Client: My target is RcnR, a transcriptional repressor from Citrobacter koseri. Where does my nanobody sit on it?

Target sequence: MSHTIRDKQKLKARASKIQGQVVALKKMLDEPHECAAVLQQIAAIRGAVNGLMREVIKGHLTEHIVHQSDEVKREDDLEVILKVLDSYIK

Starting nanobody: EVQLVESGGGLVQPGGSLTLSCAASGFTSSPKLTAWYRQAPGKKRELVAGIVIEDLTFYMDSVKGRFTISRDNAKNSVYLQMNSLRAEDTAVYYCAAYRVGDDIERYWGQGTLVTVSS

Backbone model:
């Protein structure tokens, strides 16, 4: 199954949530005595970005592995995905 | 030396359950993917399910909803819980681990036989 409009809308919704969290962070920085709260908000943003990355990875696995009928191409695509993941996720 | 050892295969009735395990040793770093494959008599080996990085799982459509892959990092083991087994699940099940170095390195276990029969 290829990427659908629904899949893109789901990813954009996650991105919009992250955008809101960044806006909230900017507002918190107007209060310089709340360093712990700022760090907690940054950690929440990092978690949300990781969640978005995981959803993108899941979509690629579904499109290129689960729904790929050609087993040679599936194995080739799996190796490509693994190299990409190794570059970006330690 | 890298080794993968499968266990848990056996004879089971249709509708029954089995848990396969894949114990890994000799890896200097955790594999990026551990996957289960199966090969039925007279068929090519086919991918069944995998677990990527730490906990991102995927399943081929033929097993989705019936099989669950999981990992126990303390035991360096990956498991395949197989429920609602059918005759077409009869196969030798292989564990494969993929490590990324200069190239992709794939390691295989010896296989464990699952027979689903009345």
């Amino acid at each position: 199954m290829s990427h659908t409009i629904r899949d893109k809308q789901k990813l954009k919704a996650r991105a919009s949530k992250i955008q809101g969290q960044v806006v909230a962070l900017k507002k918190m920085l107007d209060e310089p005595h709340e360093c712990a709260a700022v760090l907690q908000q940054i950690a929440a943003i990092r978690g949300a970005v990781n969640g978005l990355m995981r959803e993108v990875i899941k979509g690629h696995l579904t499109e290129h592995i689960v729904h790929q009928s050609d087993e040679v191409k599936r194995e080739d695509d799996l190796e490509v995905i693994l190299k990409v993941l190794d570059s970006y996720i330690k | 030396e890298v080794q993968l050892v499968e266990s848990g295969g056996g004879l089971v009735q249709p509708g029954g359950s089995l848990t396969l395990s894949c114990a890994a040793s000799g890896f200097t770093s955790s594999p990026k993917l551990t996957a289960w494959y199966r090969q039925a008599p007279g068929k090519k080996r086919e991918l069944v399910a995998g677990i990527v990085i730490e906990d991102l799982t995927f399943y081929m459509d033929s097993v989705k909803g019936r099989f669950t892959i999981s990992r126990d990092n303390a035991k360096n083991s990956v498991y395949l819980q197989m429920n609602s087994l059918r005759a077409e699940d009869t196969a030798v099940y292989y564990c494969a681990a993929y490590r990324v170095g200069d190239d992709i390195e794939r390691y295989w276990g010896q296989g464990t036989l699952v027979t689903v029969s009345s």

Consultant: It lies across helices, covering target Leu61, Leu78, Leu82 and Leu85, with salt bridges to target Arg54, Glu75 and Asp86. All structures and binding outcomes here are predicted, not measured. Numbering is sequential along each chain, with no antibody scheme.

Client: Each candidate is compared with the parent, the best design so far. What does K32V/G101T/E105T do?

Consultant: Predicted binding is unchanged. It removes binder Lys32's salt bridge to target Asp86 and alters two CDR3 residues that lack steady contacts, but the new pose is uncertain.

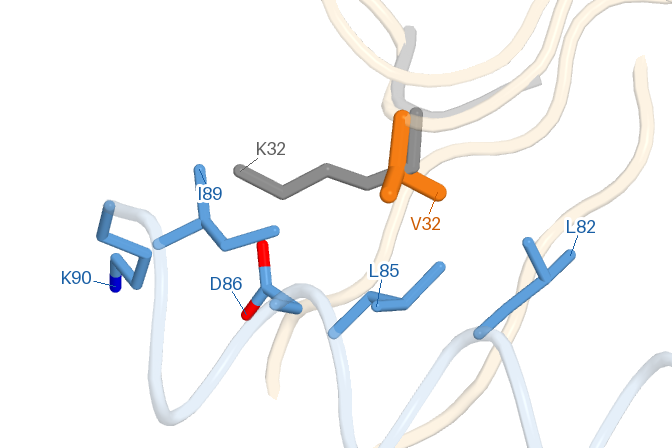
K32V near target Leu82 and Asp86, with the old side chain gray, the new orange and target residues blue. Only one of the repeated predictions is pictured each time, with dashes for its possible hydrogen bonds; the text goes by what most predictions agree on, which may be fewer bonds.

Client: And I104H?

Consultant: Binding is predicted to stay level. Binder Ile104, in CDR3, rests against target Glu79 and Lys83; histidine cannot be placed reliably.

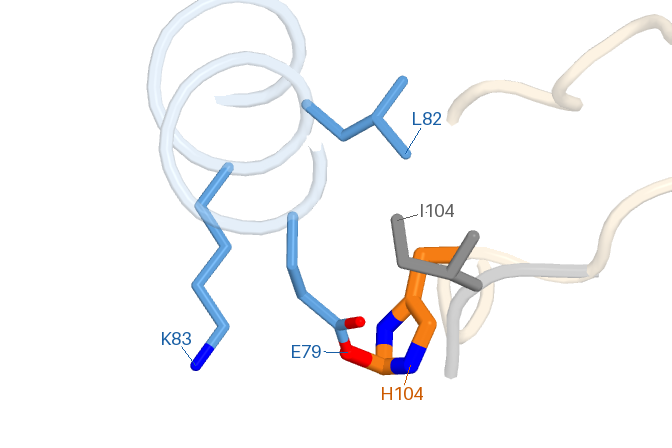
I104H beside target Glu79, Leu82 and Lys83.

Client: What about L56I?

Consultant: No real change in binding is expected. Binder Leu56, in CDR2, touches target Ile57, Lys58 and Leu61. Isoleucine is similarly hydrophobic, though its contacts are unresolved.

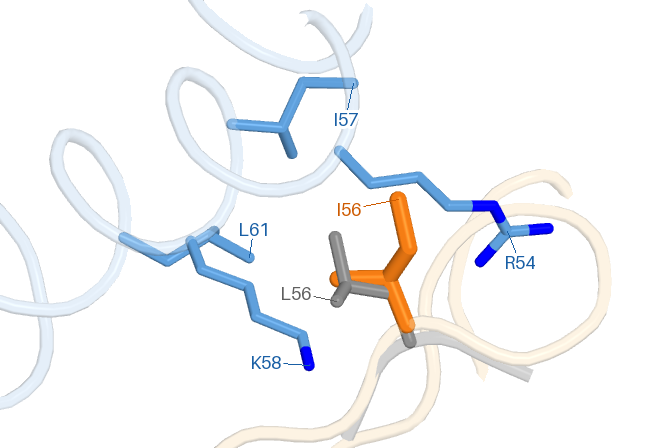
L56I near target Ile57, Lys58 and Leu61.

Client: How does D55E/Y59I/V100N fare?

Consultant: It roughly matches the parent in predicted binding. In the parent, Asp55 pairs with target Arg54, Tyr59 grazes target Val66, and Val100 meets target Leu82 and Asp86. Without a dependable new pose, the tie is unexplained.

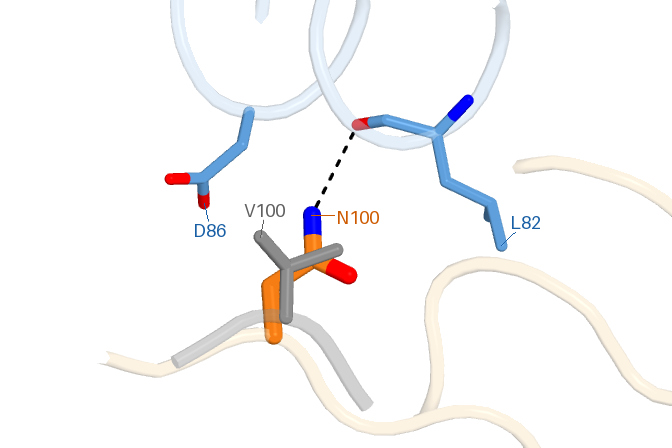
V100N beside target Leu82 and Asp86.

Client: And K32V alone?

Consultant: This replacement is predicted to leave binding much as it is. The CDR1 residue trades its salt bridge with target Asp86 for hydrophobic contact with target Leu82. Other contacts shift too, so gains and losses may cancel.

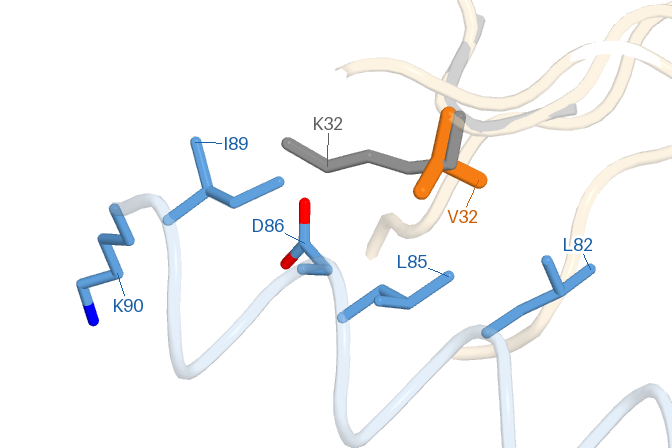
K32V near target Leu82, Leu85 and Asp86.

Client: What does R106K do?

Consultant: Modelled binding holds steady. Lysine keeps the positive charge and CDR3's salt bridge to target Glu75, which probably explains the tolerance.

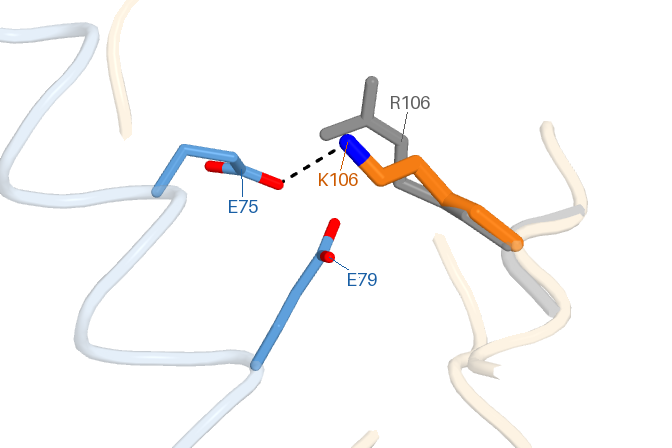
R106K with target Glu75 and Glu79.

Client: How about L56Y/F58Q/Y98M?

Consultant: That candidate is predicted to weaken binding. The parent's Phe58 covers target Leu61, Ile65 and Val66, while its Tyr98 lies on target Leu78 and Leu82 and hydrogen-bonds to Glu75. Losing those rings could be costly, but the pose is unclear and no replacement is isolated.

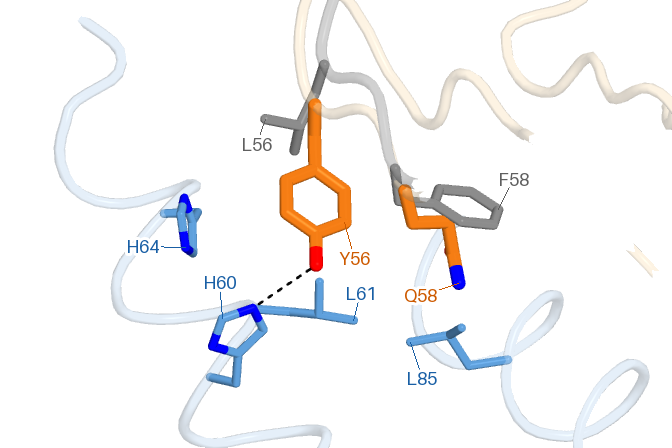
L56Y/F58Q near target His60, Leu61, His64 and Leu85, with the old binder overlaid on the new pose.

Client: And I104R?

Consultant: Expected binding is about the same. Arginine could in principle pair with target Glu79 or repel target Lys83, both neighbours of the isoleucine, but its placement is unsettled.

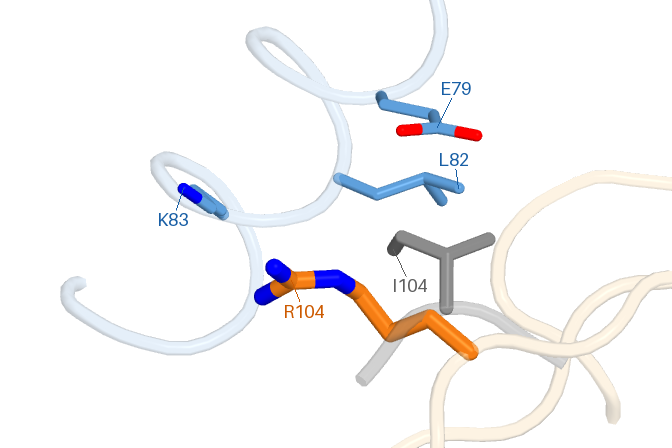
I104R beside target Glu79, Leu82 and Lys83.

Client: What happens with L56V?

Consultant: It is predicted to strengthen binding slightly, and replaces the starting design as parent. Valine keeps target Ile57 and Lys58 and exchanges Leu61 for Arg54. Target Arg54 also gains a backbone hydrogen bond from binder Glu54, while losing its salt bridge with binder Asp55. The shorter side chain may let the loop settle differently.

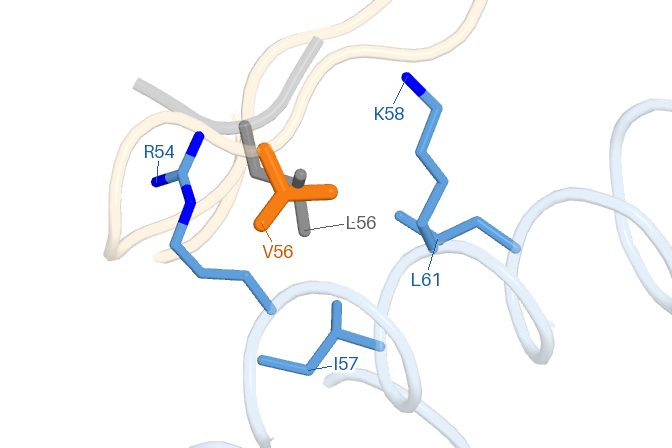
L56V among target Arg54, Ile57, Lys58 and Leu61.

Client: And I104V?

Consultant: Predicted binding hardly moves, so the parent stays. Valine retains target Glu79 and Lys83 and adds Leu82, perhaps offset by hydrogen bonds lost elsewhere.

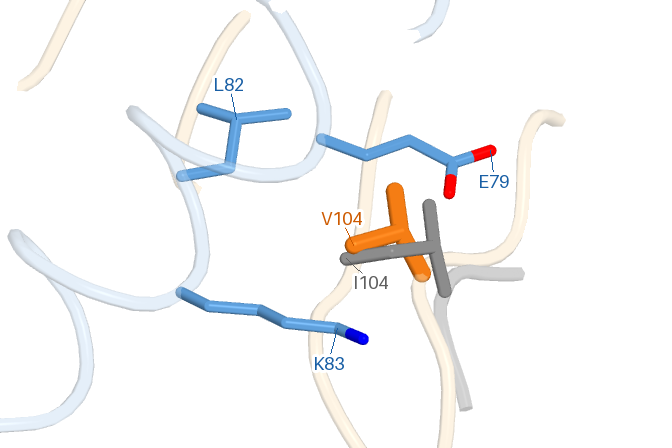
I104V beside target Glu79, Leu82 and Lys83.

Client: What about L33Y/Y59L/I104H?

Consultant: Together they are predicted to weaken binding. Binder Leu33 sits against target Leu78 and Leu82, where tyrosine's hydroxyl might fit poorly. That is only a guess, given three replacements and no trustworthy pose.

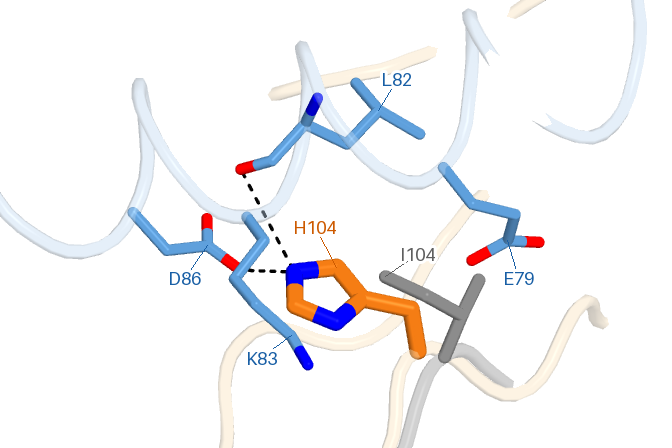
I104H near target Glu79, Lys83 and Asp86.

Client: How does K32V/I53P/I104V do?

Consultant: This combination is predicted to strengthen binding and becomes the parent. Binder Val32 gives up lysine's salt bridge and lies against target Leu82, Leu85 and Asp86. Binder Pro53 still touches target Ile89, and binder Val104 still meets target Glu79 and Lys83. Both valines are neutral singly in earlier candidates, so proline may stiffen CDR2 or the three may cooperate; none can take sole credit.

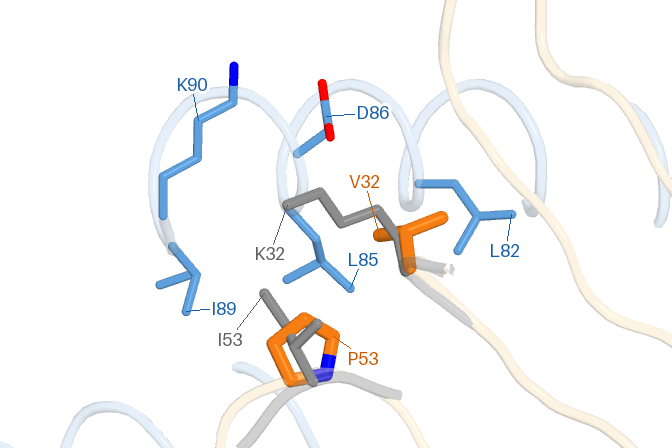
K32V/I53P near target Leu82, Leu85, Asp86 and Ile89.

Client: And V100N by itself?

Consultant: Binding is predicted to weaken sharply. Binder Val100 contacts target Leu82, Lys83 and Asp86, and polar asparagine may spoil that packing, though no reliable pose shows it. The same replacement is tolerated in D55E/Y59I/V100N on the starting design, so its cost seems to depend on the surrounding sequence.

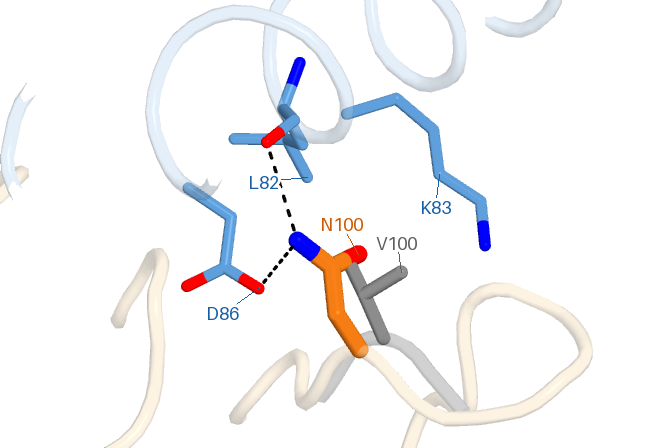
V100N beside target Leu82, Lys83 and Asp86.

Client: What comes of E54L/Y59V/D103G?

Consultant: It is predicted to strengthen binding, and all three carry forward. Binder Glu54 touches target Ile89 and forms a salt bridge with target Arg54; leucine instead meets target Asn50, Met53 and Arg54, with a backbone hydrogen bond to that arginine. Glycine removes binder Asp103's negative charge near target Glu79, while binder position 59 still only brushes target Val66. Better packing and less repulsion are both plausible, but cannot be separated.

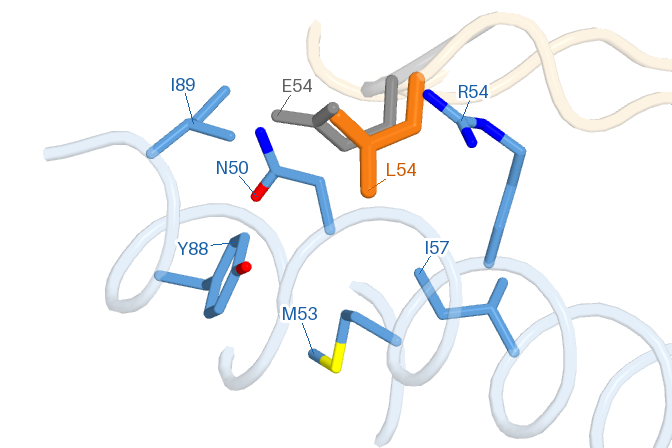
E54L near target Asn50, Met53, Arg54 and Ile89.

Client: What about L33I?

Consultant: This replacement is predicted to weaken binding. Isoleucine keeps target Leu82 but loses Leu78, as does binder Tyr98. Branching nearer the backbone may be the wrong shape for spanning both leucines.

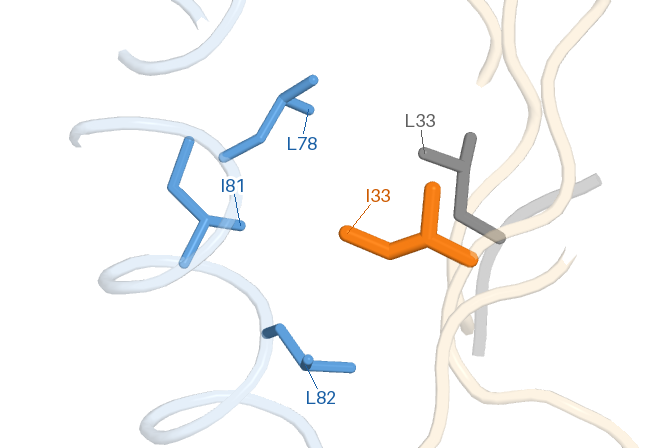
L33I with target Leu78, Ile81 and Leu82.

Client: And L33F?

Consultant: Computed binding is level, so the parent keeps Leu33. Phenylalanine reaches both target Leu78 and Leu82, supporting the idea that nonpolar coverage of the pair matters.

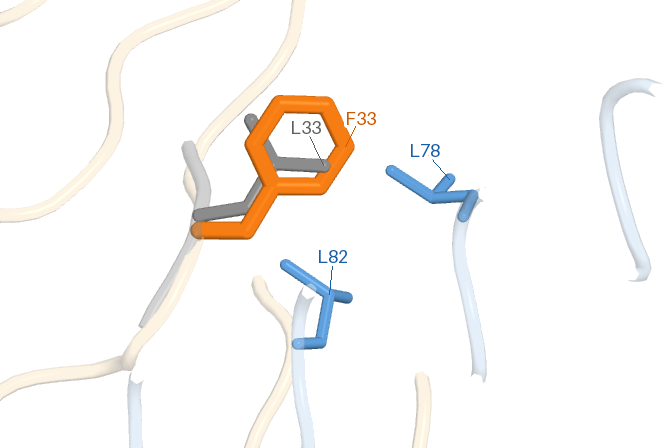
L33F with target Leu78 and Leu82.

Client: How does V32I/L54W/V104Q fare?

Consultant: The set is predicted to weaken binding greatly. Binder Ile32 adds target Ile89. Binder Trp54 keeps target Met53 and reaches Ile57, Tyr88 and Ile89, but leaves Asn50 and Arg54, losing the backbone hydrogen bond. Binder Gln104 lets go of target Glu79 and Lys83. Extra bulk may displace the loops, though the blame cannot be divided.

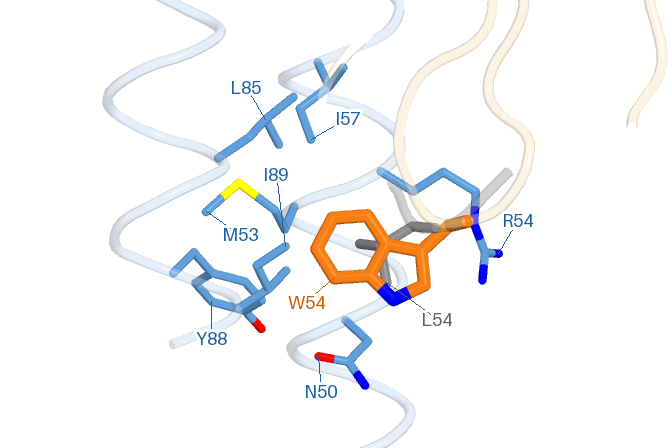
L54W among target Met53, Arg54, Tyr88 and Ile89.

Client: What does V56D do?

Consultant: Predicted binding weakens severely. Binder Val56 nestles against target Arg54, Ile57 and Lys58. Despite the positive charges there, partly burying aspartate probably costs more than it returns, although its position is uncertain.

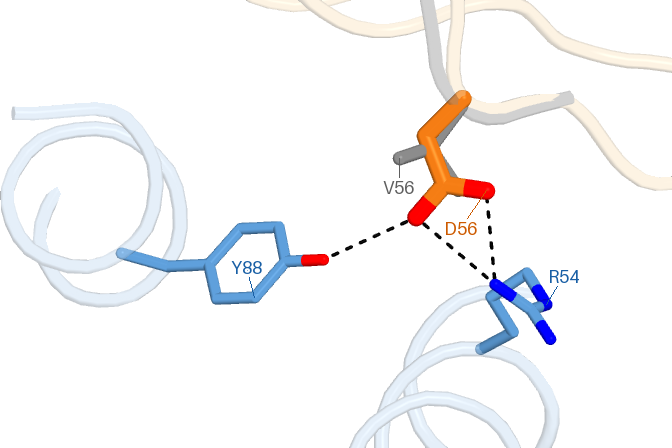
V56D near target Arg54 and Tyr88, with the old binder overlaid on the new pose.

Client: And P31V?

Consultant: It is predicted to strengthen binding slightly, and is kept. Neither residue at this CDR1 position steadily touches the target, so contacts do not explain the gain.

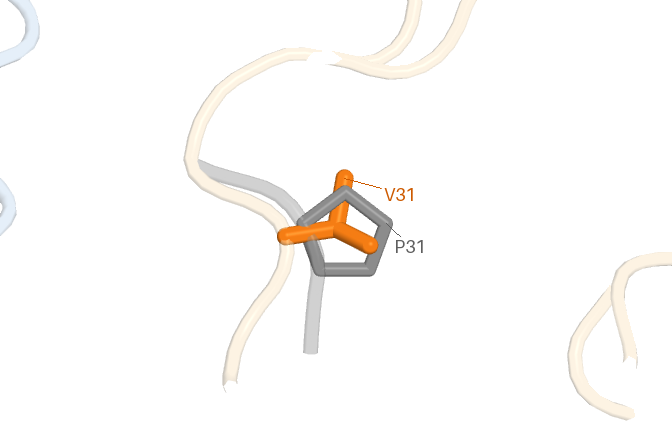
P31V, with no target residue close enough to draw.

Client: Which design is best overall?

Consultant: The one carrying P31V/K32V/I53P/E54L/L56V/Y59V/D103G/I104V. It is predicted to bind far more strongly than the start, with moderate confidence in its interface.

Final sequence: EVQLVESGGGLVQPGGSLTLSCAASGFTSSVVLTAWYRQAPGKKRELVAGIVPLDVTFVMDSVKGRFTISRDNAKNSVYLQMNSLRAEDTAVYYCAAYRVGDGVERYWGQGTLVTVSS

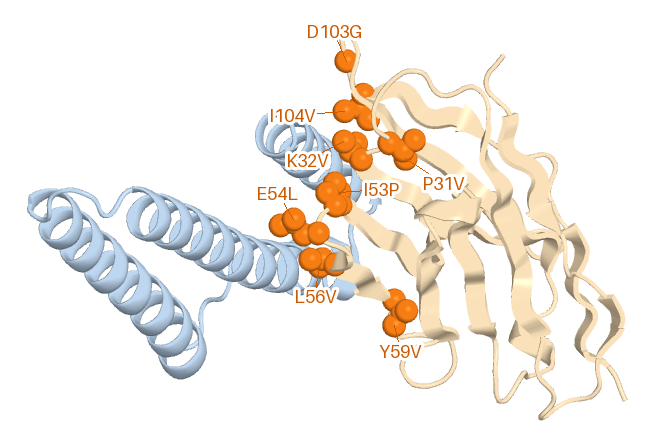
The final complex, with the target pale blue, the binder pale orange and side chains that differ from the start as orange spheres.

Client: So what does this target want from a binder?

Consultant: The predictions favor close, largely hydrophobic coverage of its helices. Binder Tyr98, with leucine or phenylalanine at 33, covers target Leu78 and Leu82, and binder Phe58 covers target Leu61, Ile65 and Val66. Compact binder residues Val32, Val52, Pro53, Val100 and Val104 line the target stretch from Glu79 to Ile89. Around target Arg54, the predictions favor binder Val56 and Leu54 with its backbone hydrogen bond, though support for Leu54, Val32, Pro53 and Val104 comes only from combinations. Arginine or lysine at binder position 106 pairs with target Glu75.

They disfavor binder Asp56, Ile33 and, in the improved background, Asn100. More tentatively, they argue against removing the binder's rings at 58 and 98, adding bulk at 32 and 54 alongside glutamine at 104, or leaving an acidic side chain beside target Glu79.